# Mutating a minibinder against a YbhB/YbcL family protein

The surface covered by this binder consists of the target's N-terminal helix, several loops with a short piece of strand, and part of a helix much later in the chain. The target is a YbhB/YbcL family Raf kinase inhibitor-like protein from a Vulcanimicrobiota bacterium, and the binder was a 64-residue minibinder with two helices joined by a loop.

Target sequence: MIRALGRRLRGWRAGEQYRVAEDIRFARAPRALTLQSDAFADGAAIPQSKASPPLAWSGTPPQTQCLVLVVEDVDAPMLRPFVHALVYALDPATTALAAGALGRDADVAMGLNGFGKRAYAPPTPLPGHGPHRYVFTLLAVDYTPHFDQTPNRGRLLDAIAGHVLALGELTGVVER

Starting binder: MTLEELEKEYEDLKEEFGPEYMVQAADDTTGELDKIKERYEKFMKVLDEVYEEEKAKIEEAEAQ

The two are predicted to dock like this:
């Protein structure tokens, strides 16, 4: 059944036009951050794992007060990209996240993913639906946002609108 | 696949794509709640249609 559902829904995709970097509030931000993973090259397959991939980056502007990471599936069969992880208030001196750093016991401030959890949700795309692009967007922000409640994507992006100094993207692909 | 296995898979999918999924999507999109609800309803309709189609295939195969 699940694969038959995936085949039926192949044309149902959120769309890359709705990713963070294409949001009108961030679309003009300089692409000065270089975001990489030792686990996969940009546009390549993400290895199967329950753990978050290792990430490394460079190009953080000197005025940066924190870093923000958004991980989203732009090919989910929903109206908008599905959030796999939110990280909000990374120390601006940070240049990497180790493999598994975005677990439930993470030492970094995490927002709510698409399941309402403060963790990385591993890619488990609907079988038979075709390839899913998982977009990792790193943003350098000129102040540290504070929240009374754990933010979701909407609250996080609203809080940093007009404050993004630079961004960078890394895309991995999963198909089942 | 047996009918029992199909029923389990169908119930598991309904739980995976339950109201929790719709609530999260509404939190991530400003001013689009009605569109999100409509997409979810269409998604659940497709899920039910695929279930009935798979069920009919199993019943036909068992009748041979």
């Amino acid at each position: 059944m699940i694969r038959a559902l995936g085949r039926r829904l192949r044309g149902w995709r959120a769309g890359e036009q709705y990713r963070v970097a294409e949001d009108i509030r961030f679309a003009r931000a300089p692409r000065a951050l270089t975001l990489q993973s030792d686990a996969f090259a940009d546009g390549a397959a993400i290895p199967q794992s329950k753990a978050s991939p290792p990430l490394a980056w460079s190009g953080t502007p000197p005025q940066t007060q924190c870093l923000v990471l958004v991980v989203e599936d732009v090919d989910a069969p929903m109206l908008r990209p599905f959030v796999h992880a939110l990280v909000y208030a990374l120390d601006p001196a940070t240049t990497a996240l180790a493999a598994g750093a975005l677990g439930r016991d993470a030492d970094v401030a995490m927002g709510l993913n698409g399941f309402g959890k403060r963790a990385y949700a591993p890619p488990t795309p609907l079988p038979g639906h075709g390839p899913h692009r998982y977009v990792f967007t790193l943003l350098a922000v000129d102040y540290t946002p504070h929240f009374d409640q754990t933010p979701n994507r909407g609250r996080l992006l609203d809080a940093i609108a007009g404050h993004v100094l630079a961004l960078g993207e890394l895309t991995g692909v999963v198909e089942r | 696949m047996t009918l029992e296995e199909l029923e389990k898979e169908y119930e598991d999918l309904k739980e995976e794509f339950g109201p929790e999924y719709m609530v999260q999507a509404a939190d991530d999109t400003t001013g689009e709640l009605d569109k999100i609800k409509e997409r979810y309803e269409k998604f659940m309709k497709v899920l039910d249609e695929v279930y009935e189609e798979e069920k009919a295939k199993i019943e036909e195969a068992e009748a041979q």

All structures and binding outcomes here were computed, and none was measured. Each design was made from, and compared with, the best one so far, called the working design.

## D27S

The predicted outcome for D27S, relative to the starting binder, was a wash. Asp27, at the end of the binder's first helix, only grazed target Asn152 and Gly154, and serine still brushed Asn152. Binder Gln24 lost contact with target Gly114. The carboxylate apparently contributed little, and the mutation was not kept.

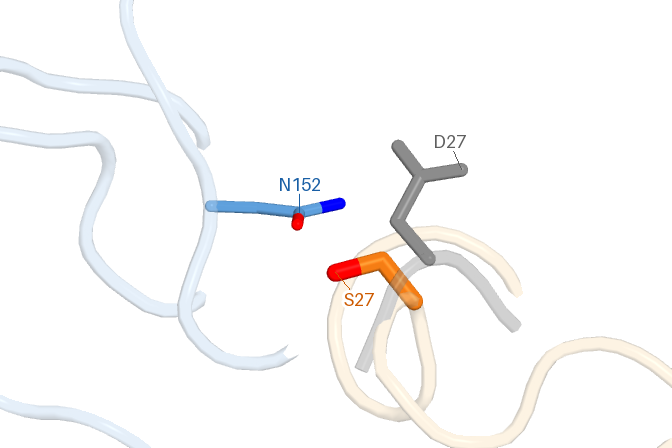
D27S beside target Asn152, with the old side chain in gray, the new one in orange and the target in blue. In every panel, a dashed line is a polar contact in that particular model; the text follows the consensus of the predictions, so the two can differ.

## Q24L

Q24L yielded a binder predicted to be equivalent to the working design. Gln24, in the first helix, had rested against target Gly114, whereas leucine found no lasting partner, and binder Tyr21 came away from target Phe82. Neither contact seemed to matter much in this pose. Glutamine stayed.

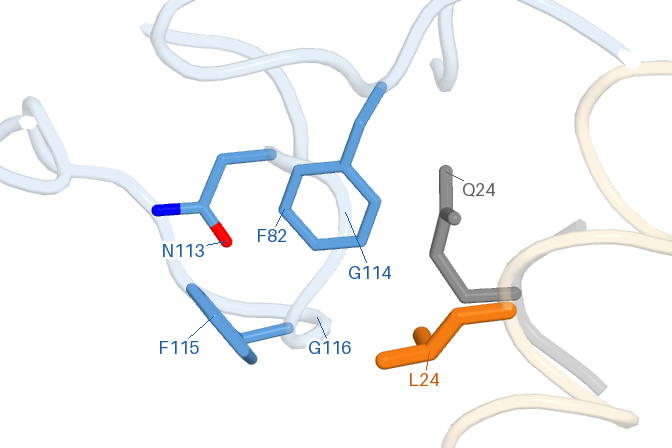
Q24L with target Phe82, Gly114 and Phe115.

## E54A

For E54A, the computed call was unfavorable. Glu54, in the binder's second helix, lay against target Met1, which alanine could hardly reach. Binder Val50 gained contact with that methionine while Leu47 lost it. The longer side chain may have helped cover the target's N-terminus, and it was retained.

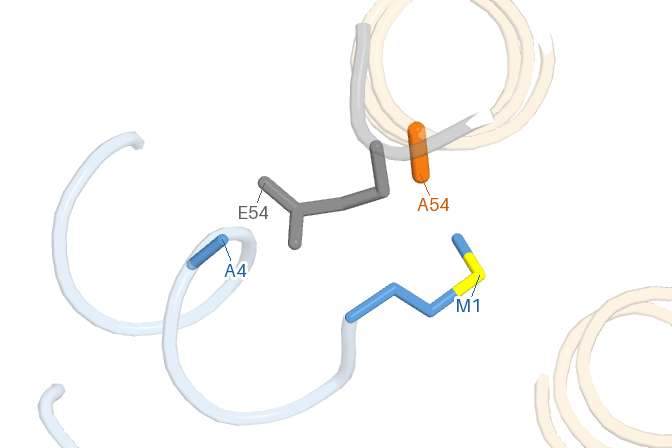
E54A near target Met1 and Ala4.

## Y10F and R39L

The Y10F/R39L variant was predicted to perform worse than the working design and was dropped. In the first helix, Phe10 met target Met1 as tyrosine had. In the second, Leu39 kept arginine's contact with target Trp12 and added Leu79, but could not hydrogen-bond to the Met78 backbone. Elsewhere, the first helix gained contacts with target Met78, Phe82 and Phe115, while binder Lys42 and Val46 left target Trp12. Neither mutation could be blamed individually.

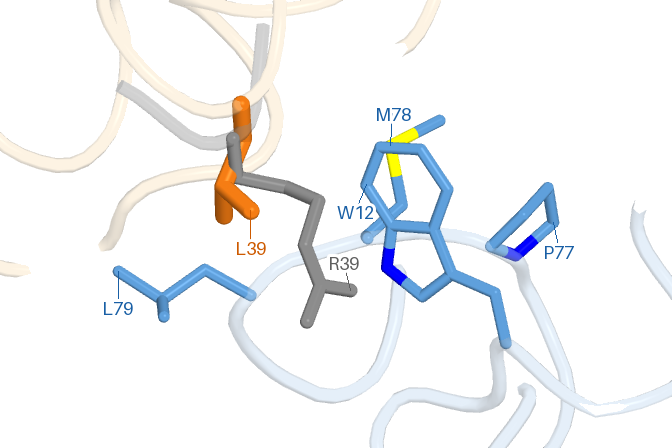
R39L among target Trp12, Met78 and Leu79.

## E9D and K42P

With E9D and K42P, modelled affinity sank far below that of the working design. Glu9, in the first helix, had hydrogen-bonded to the backbone of target Met1 and Ile2, but the shorter aspartate merely leaned on Met1. Pro42 still touched target Trp12, as lysine had, although proline lacks an amide hydrogen and could have strained the second helix. Either change might explain the loss, and both were discarded.

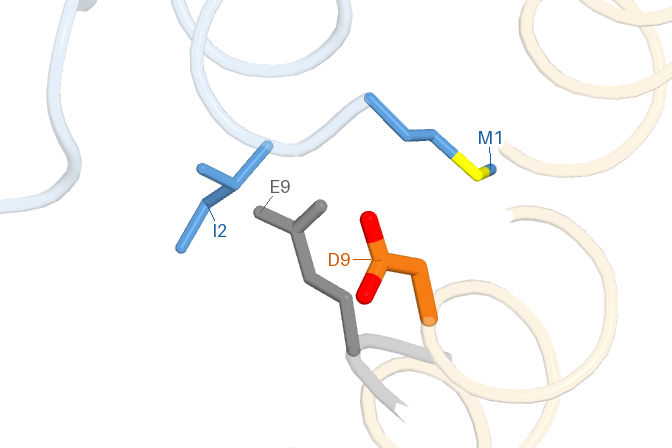
E9D beside target Met1 and Ile2.

## E54G

My read of the prediction for E54G was a loss in affinity. Glycine gave up the glutamate's contact with target Met1 and made no stable replacement. Glycine also favors helices poorly, but since helix-friendly alanine had lost ground too, the missing side chain seemed the likelier common cause. Binder Glu54 remained.

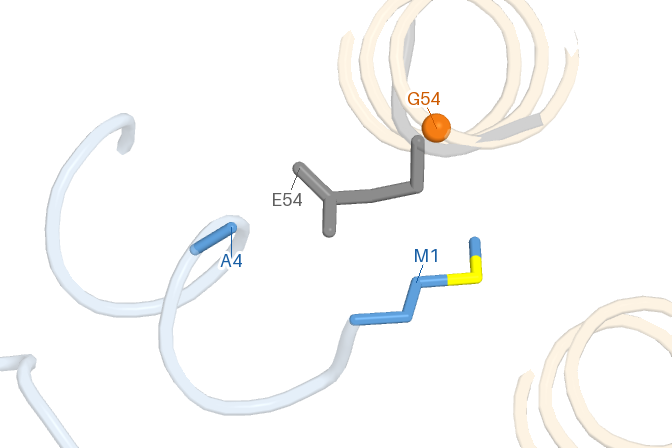
E54G near target Met1 and Ala4.

## E20F

Against the working design, E20F came out as a computed draw. Glu20, in the first helix, only skimmed target Phe115, while phenylalanine settled among Met78, Phe82 and Phe115. Its neighbors rearranged: binder Tyr21 traded target Phe82 for a hydrogen bond to the Pro77 backbone, and binder Gln24 moved from target Gly114 to Met78. An aromatic ring looked well suited to this greasy patch, yet the added contacts brought no predicted benefit, and it was not adopted.

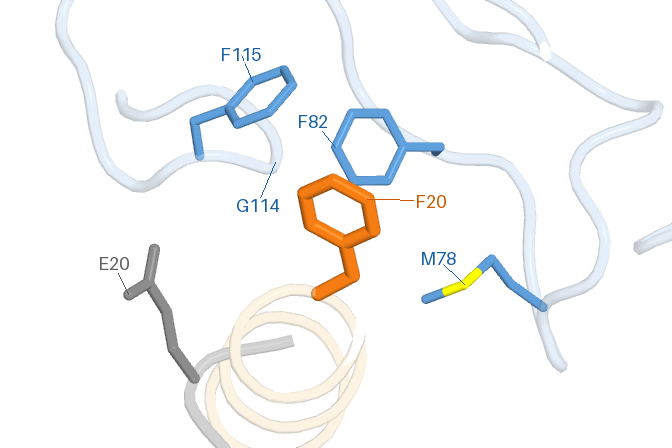
E20F with target Met78, Phe82 and Phe115, the old binder superimposed on the new pose.

## E53W

E53W yielded a much looser predicted binder and was rejected. Glu53, in the second helix, had formed a salt bridge with target Arg8, whereas tryptophan made no persistent contact. Binder Glu49 took over the pairing with that arginine, so the contacts did not readily explain the size of the loss.

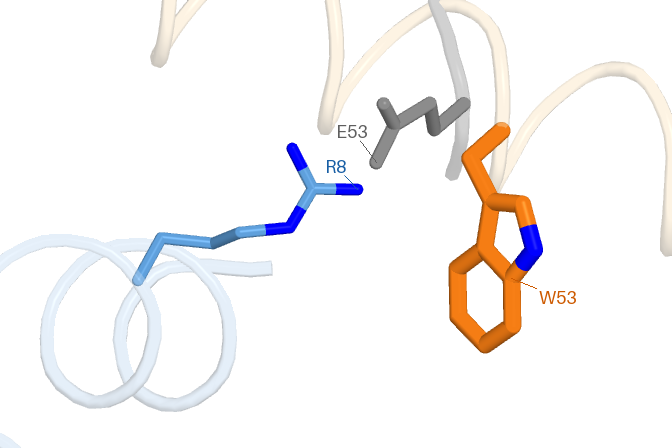
E53W beside target Arg8.

## R39A

The computed verdict on R39A was favorable, and it entered the working design. Alanine still touched target Trp12 but gave up arginine's hydrogen bond to the Met78 backbone, and binder Val46 lost contact with target Trp12. The contacts alone therefore did not explain the gain. Possibly a small, helix-favoring residue was easier to accommodate than a long, charged one beside these hydrophobic groups.

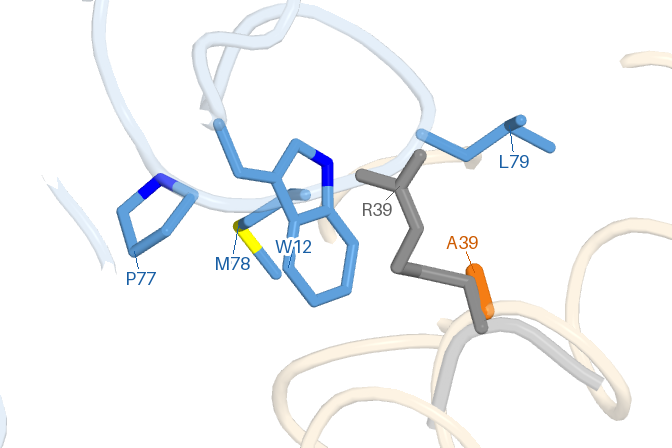
R39A among target Trp12, Met78 and Leu79.

## I36S

The I36S variant was predicted to perform on par with the new working design. By now Ile36, in the second helix, made only glancing contact with target Leu79, and serine did the same. There was presumably little hydrophobic burial to lose. Isoleucine was kept.

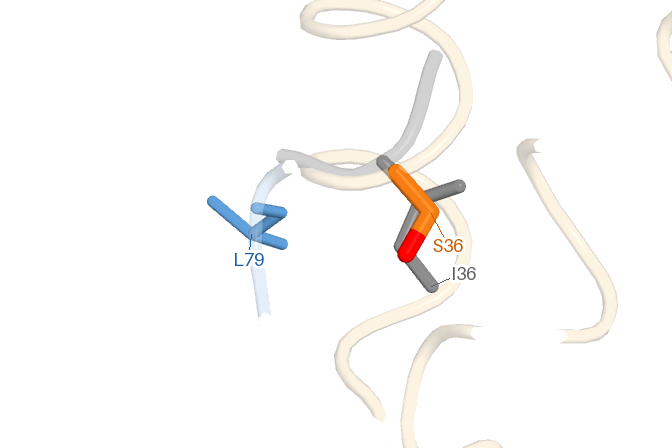
I36S beside target Leu79.

## E9F and F43V

Expected affinity fell steeply with E9F and F43V, and the pair was abandoned. Binder Glu9 had hydrogen-bonded to the backbone of target Met1, and Phe43, in the second helix, had nestled against target Leu9 and Trp12. The mutant could not be placed reliably on the target, so its contacts were unknown. Removing a hydrogen-bond acceptor or shrinking a hydrophobic anchor could each have hurt.

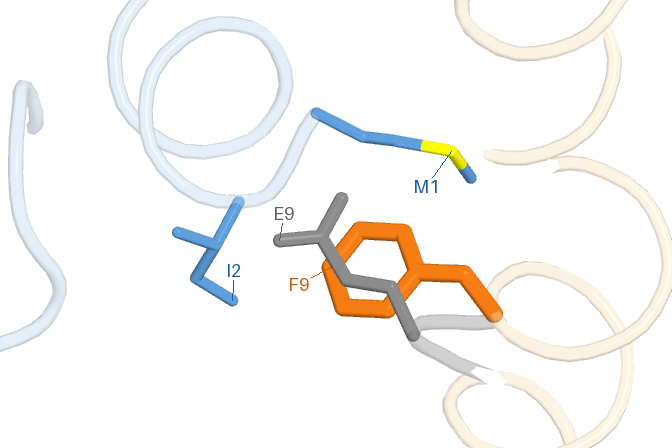
E9F with target Met1 and Ile2.

## P19L and V23N

I read the prediction for P19L with V23N as a gain in affinity, and both were carried forward alongside R39A. Neither first-helix position had engaged the target consistently before. Leu19 now brushed target Gly114 and Phe115, while Asn23 lay against Gly114 and hydrogen-bonded to its backbone, which a glycine leaves accessible. Binder Gln24 also gained contact with target Met78 and Arg80, and the backbone of binder Ala26 hydrogen-bonded to target Asn152. The new amide, the removal of proline, or both may have seated the helix better.

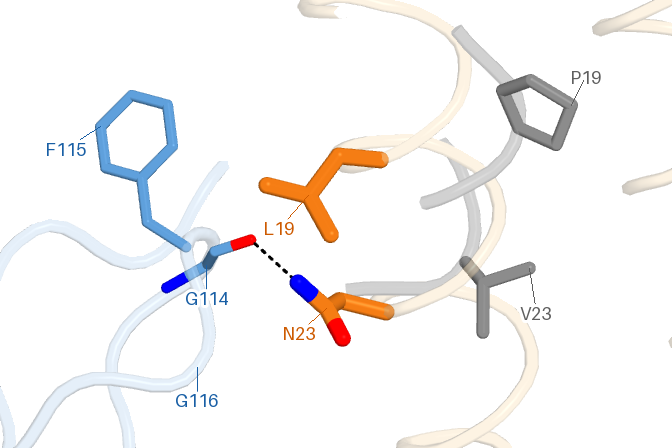
V23N and P19L beside target Gly114, Phe115 and Gly116.

## Q24V and A39M

The predicted outcome for Q24V with A39M was a large loss, and neither was kept. Binder Gln24 now hydrogen-bonded to the backbone of target Leu79 and Arg80. Valine could not do so and scarcely reached Met78, and the bond from binder Ala26 to target Asn152 also disappeared. Met39 kept alanine's contact with target Trp12 and added Leu79. I suspected the lost hydrogen bonds, but extra bulk at position 39 could not be excluded.

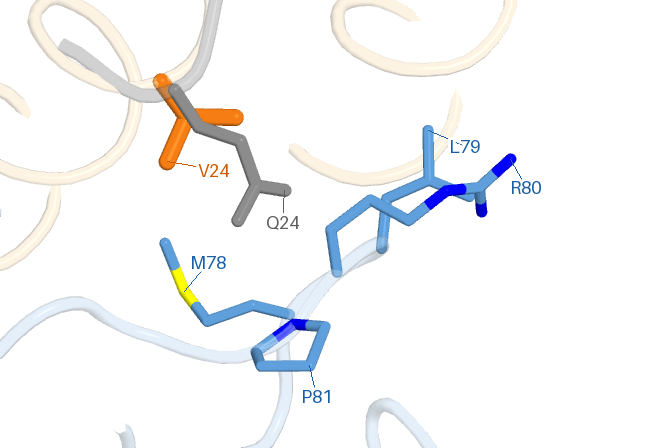
Q24V against the target loop from Met78 to Pro81.

## E53P

E53P gave a binder modelled as equivalent to the working design and was not taken up. Proline lost the salt bridge to target Arg8, and binder Glu49 again stepped in. The same exchange had accompanied the large loss with tryptophan, so breaking this bridge could not by itself account for both results. The replacement residue or the intervening mutations may have made the difference.

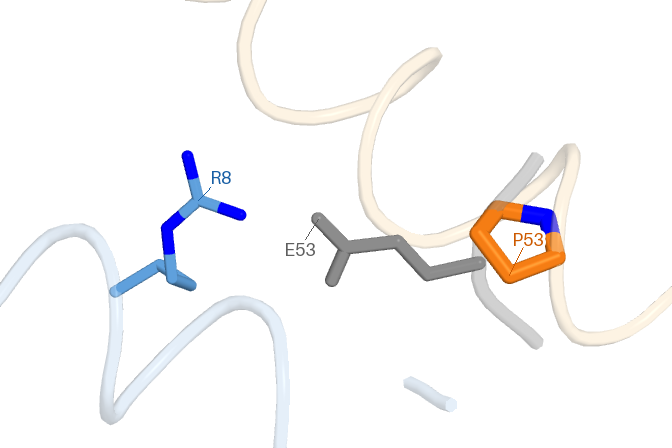
E53P beside target Arg8.

## L6N and Q24E

For L6N with Q24E, the computed call was neutral, leaving the working design unchanged. Asn6, early in the first helix, touched target Met1 as leucine had. Glu24 kept the contact with target Met78 and the hydrogen bond to the Arg80 backbone, though not the one to Leu79. A polar side chain of glutamine's length seemed able to do much of the same job.

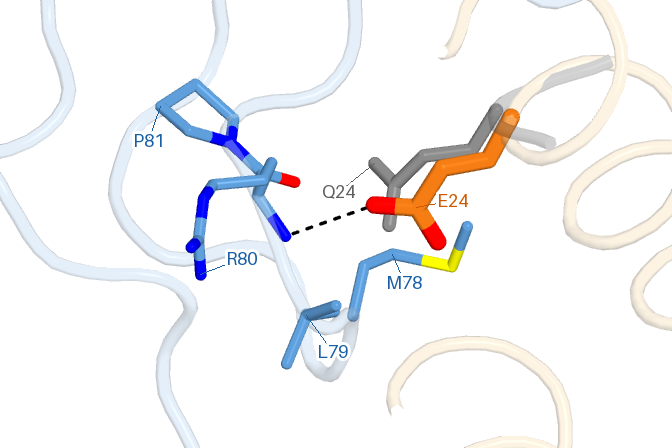
Q24E against the target loop from Met78 to Pro81.

## A39R and V50E

The A39R/V50E variant performed worse than the working design in the prediction and was set aside. Arg39 recovered its hydrogen bond to the backbone of target Met78, but this reversed an earlier favorable mutation. Glu50, in the second helix, formed a salt bridge with target Arg8 while bringing a charge against Met1, Ala4 and Leu5, where valine had been a natural hydrophobic match. Binder Leu13 also withdrew from target Met1 and Leu5. Either mutation could have outweighed the new polar interactions.

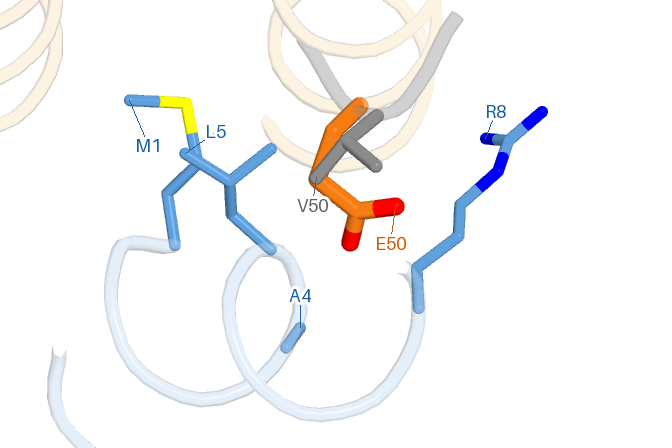
V50E among target Met1, Ala4, Leu5 and Arg8.

## N23Q

With N23Q, predicted affinity stayed about level. Glutamine still rested on target Gly114 but lacked asparagine's hydrogen bond to its backbone. That suggested the bond was not the sole source of the earlier P19L/V23N gain. Asparagine stayed in place.

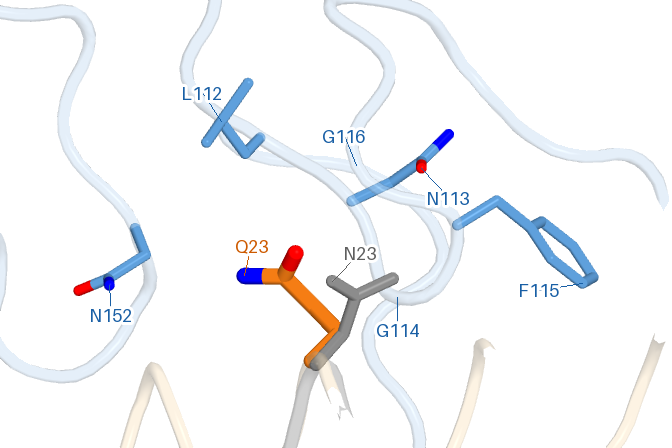
N23Q with target Gly114, Phe115 and Asn152.

## L19N

My read on L19N was no real difference in computed binding. Binder Leu19 had only light contact with target Gly114 and Phe115, and asparagine had none that persisted. If this position had contributed earlier, losing proline may have mattered more than gaining leucine. The working design kept Leu19.

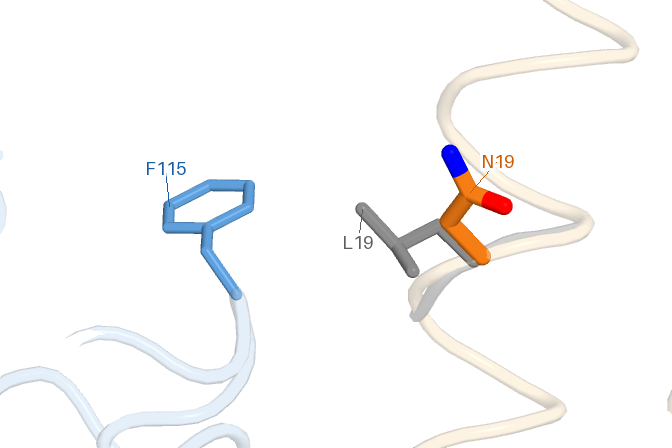
L19N near target Phe115.

## E20M

The predicted outcome for E20M was a gain, and it joined the working design. Binder Glu20 by now sat against target Met78, Phe82 and Phe115, and methionine touched the same residues. The benefit plausibly came from replacing a charge with a flexible, nonpolar chain in a hydrophobic patch. Phenylalanine had been neutral here, perhaps because of its rigid ring, or because it was tried before the other mutations were in place.

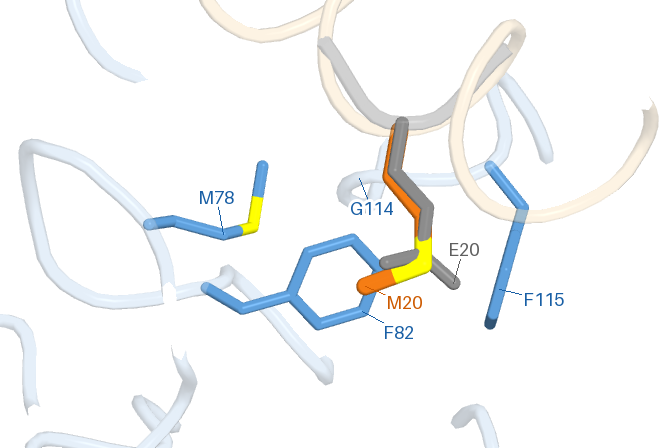
E20M among target Met78, Phe82 and Phe115.

## The final design: P19L, E20M, V23N and R39A

The best design carried these four mutations. It was predicted to bind far better than the starting binder, and its interface was modelled with confidence.

Final binder: MTLEELEKEYEDLKEEFGLMYMNQAADDTTGELDKIKEAYEKFMKVLDEVYEEEKAKIEEAEAQ

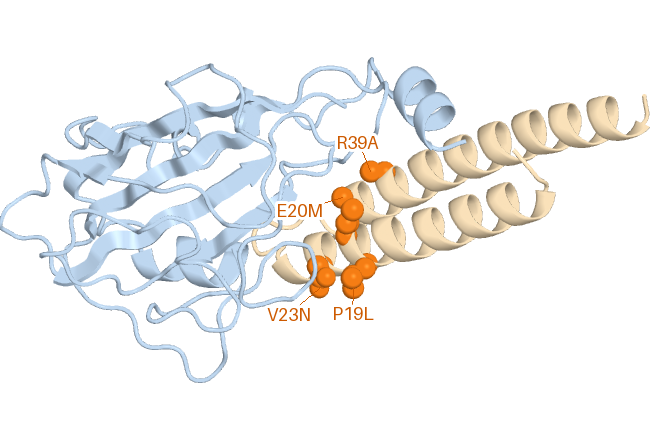
The whole final complex, with the target in pale blue, the binder in pale orange and the mutated side chains as orange spheres.

## What this target wants from a binder

At the target's N-terminal helix, the predictions favored keeping Met1 enclosed, with binder Glu9 reaching its backbone and Tyr10, Leu13, Tyr51 and Glu54 around it. Hydrophobic binder residues Phe43, Val46, Leu47 and Val50 covered the helix face bearing target Leu5, Leu9 and Trp12. Beside that tryptophan, alanine was preferred to arginine at binder position 39. Target Arg8 paired with binder Glu53 or, in its absence, Glu49.

Along the target's loops, the predictions favored methionine at binder position 20, facing target Met78, Phe82 and Phe115. They also favored polar side chains at binder positions 23 and 24, against the target backbone at Gly114 and Arg80, in a helix without Pro19. Binder positions 6, 27 and 36 tolerated the polar replacements tried.

The changes to avoid were trimming binder Glu54 and placing tryptophan at 53. Replacing binder Glu9, shrinking Phe43, and introducing Val24, Pro42 or Glu50 also looked risky, although each was tested only alongside another mutation.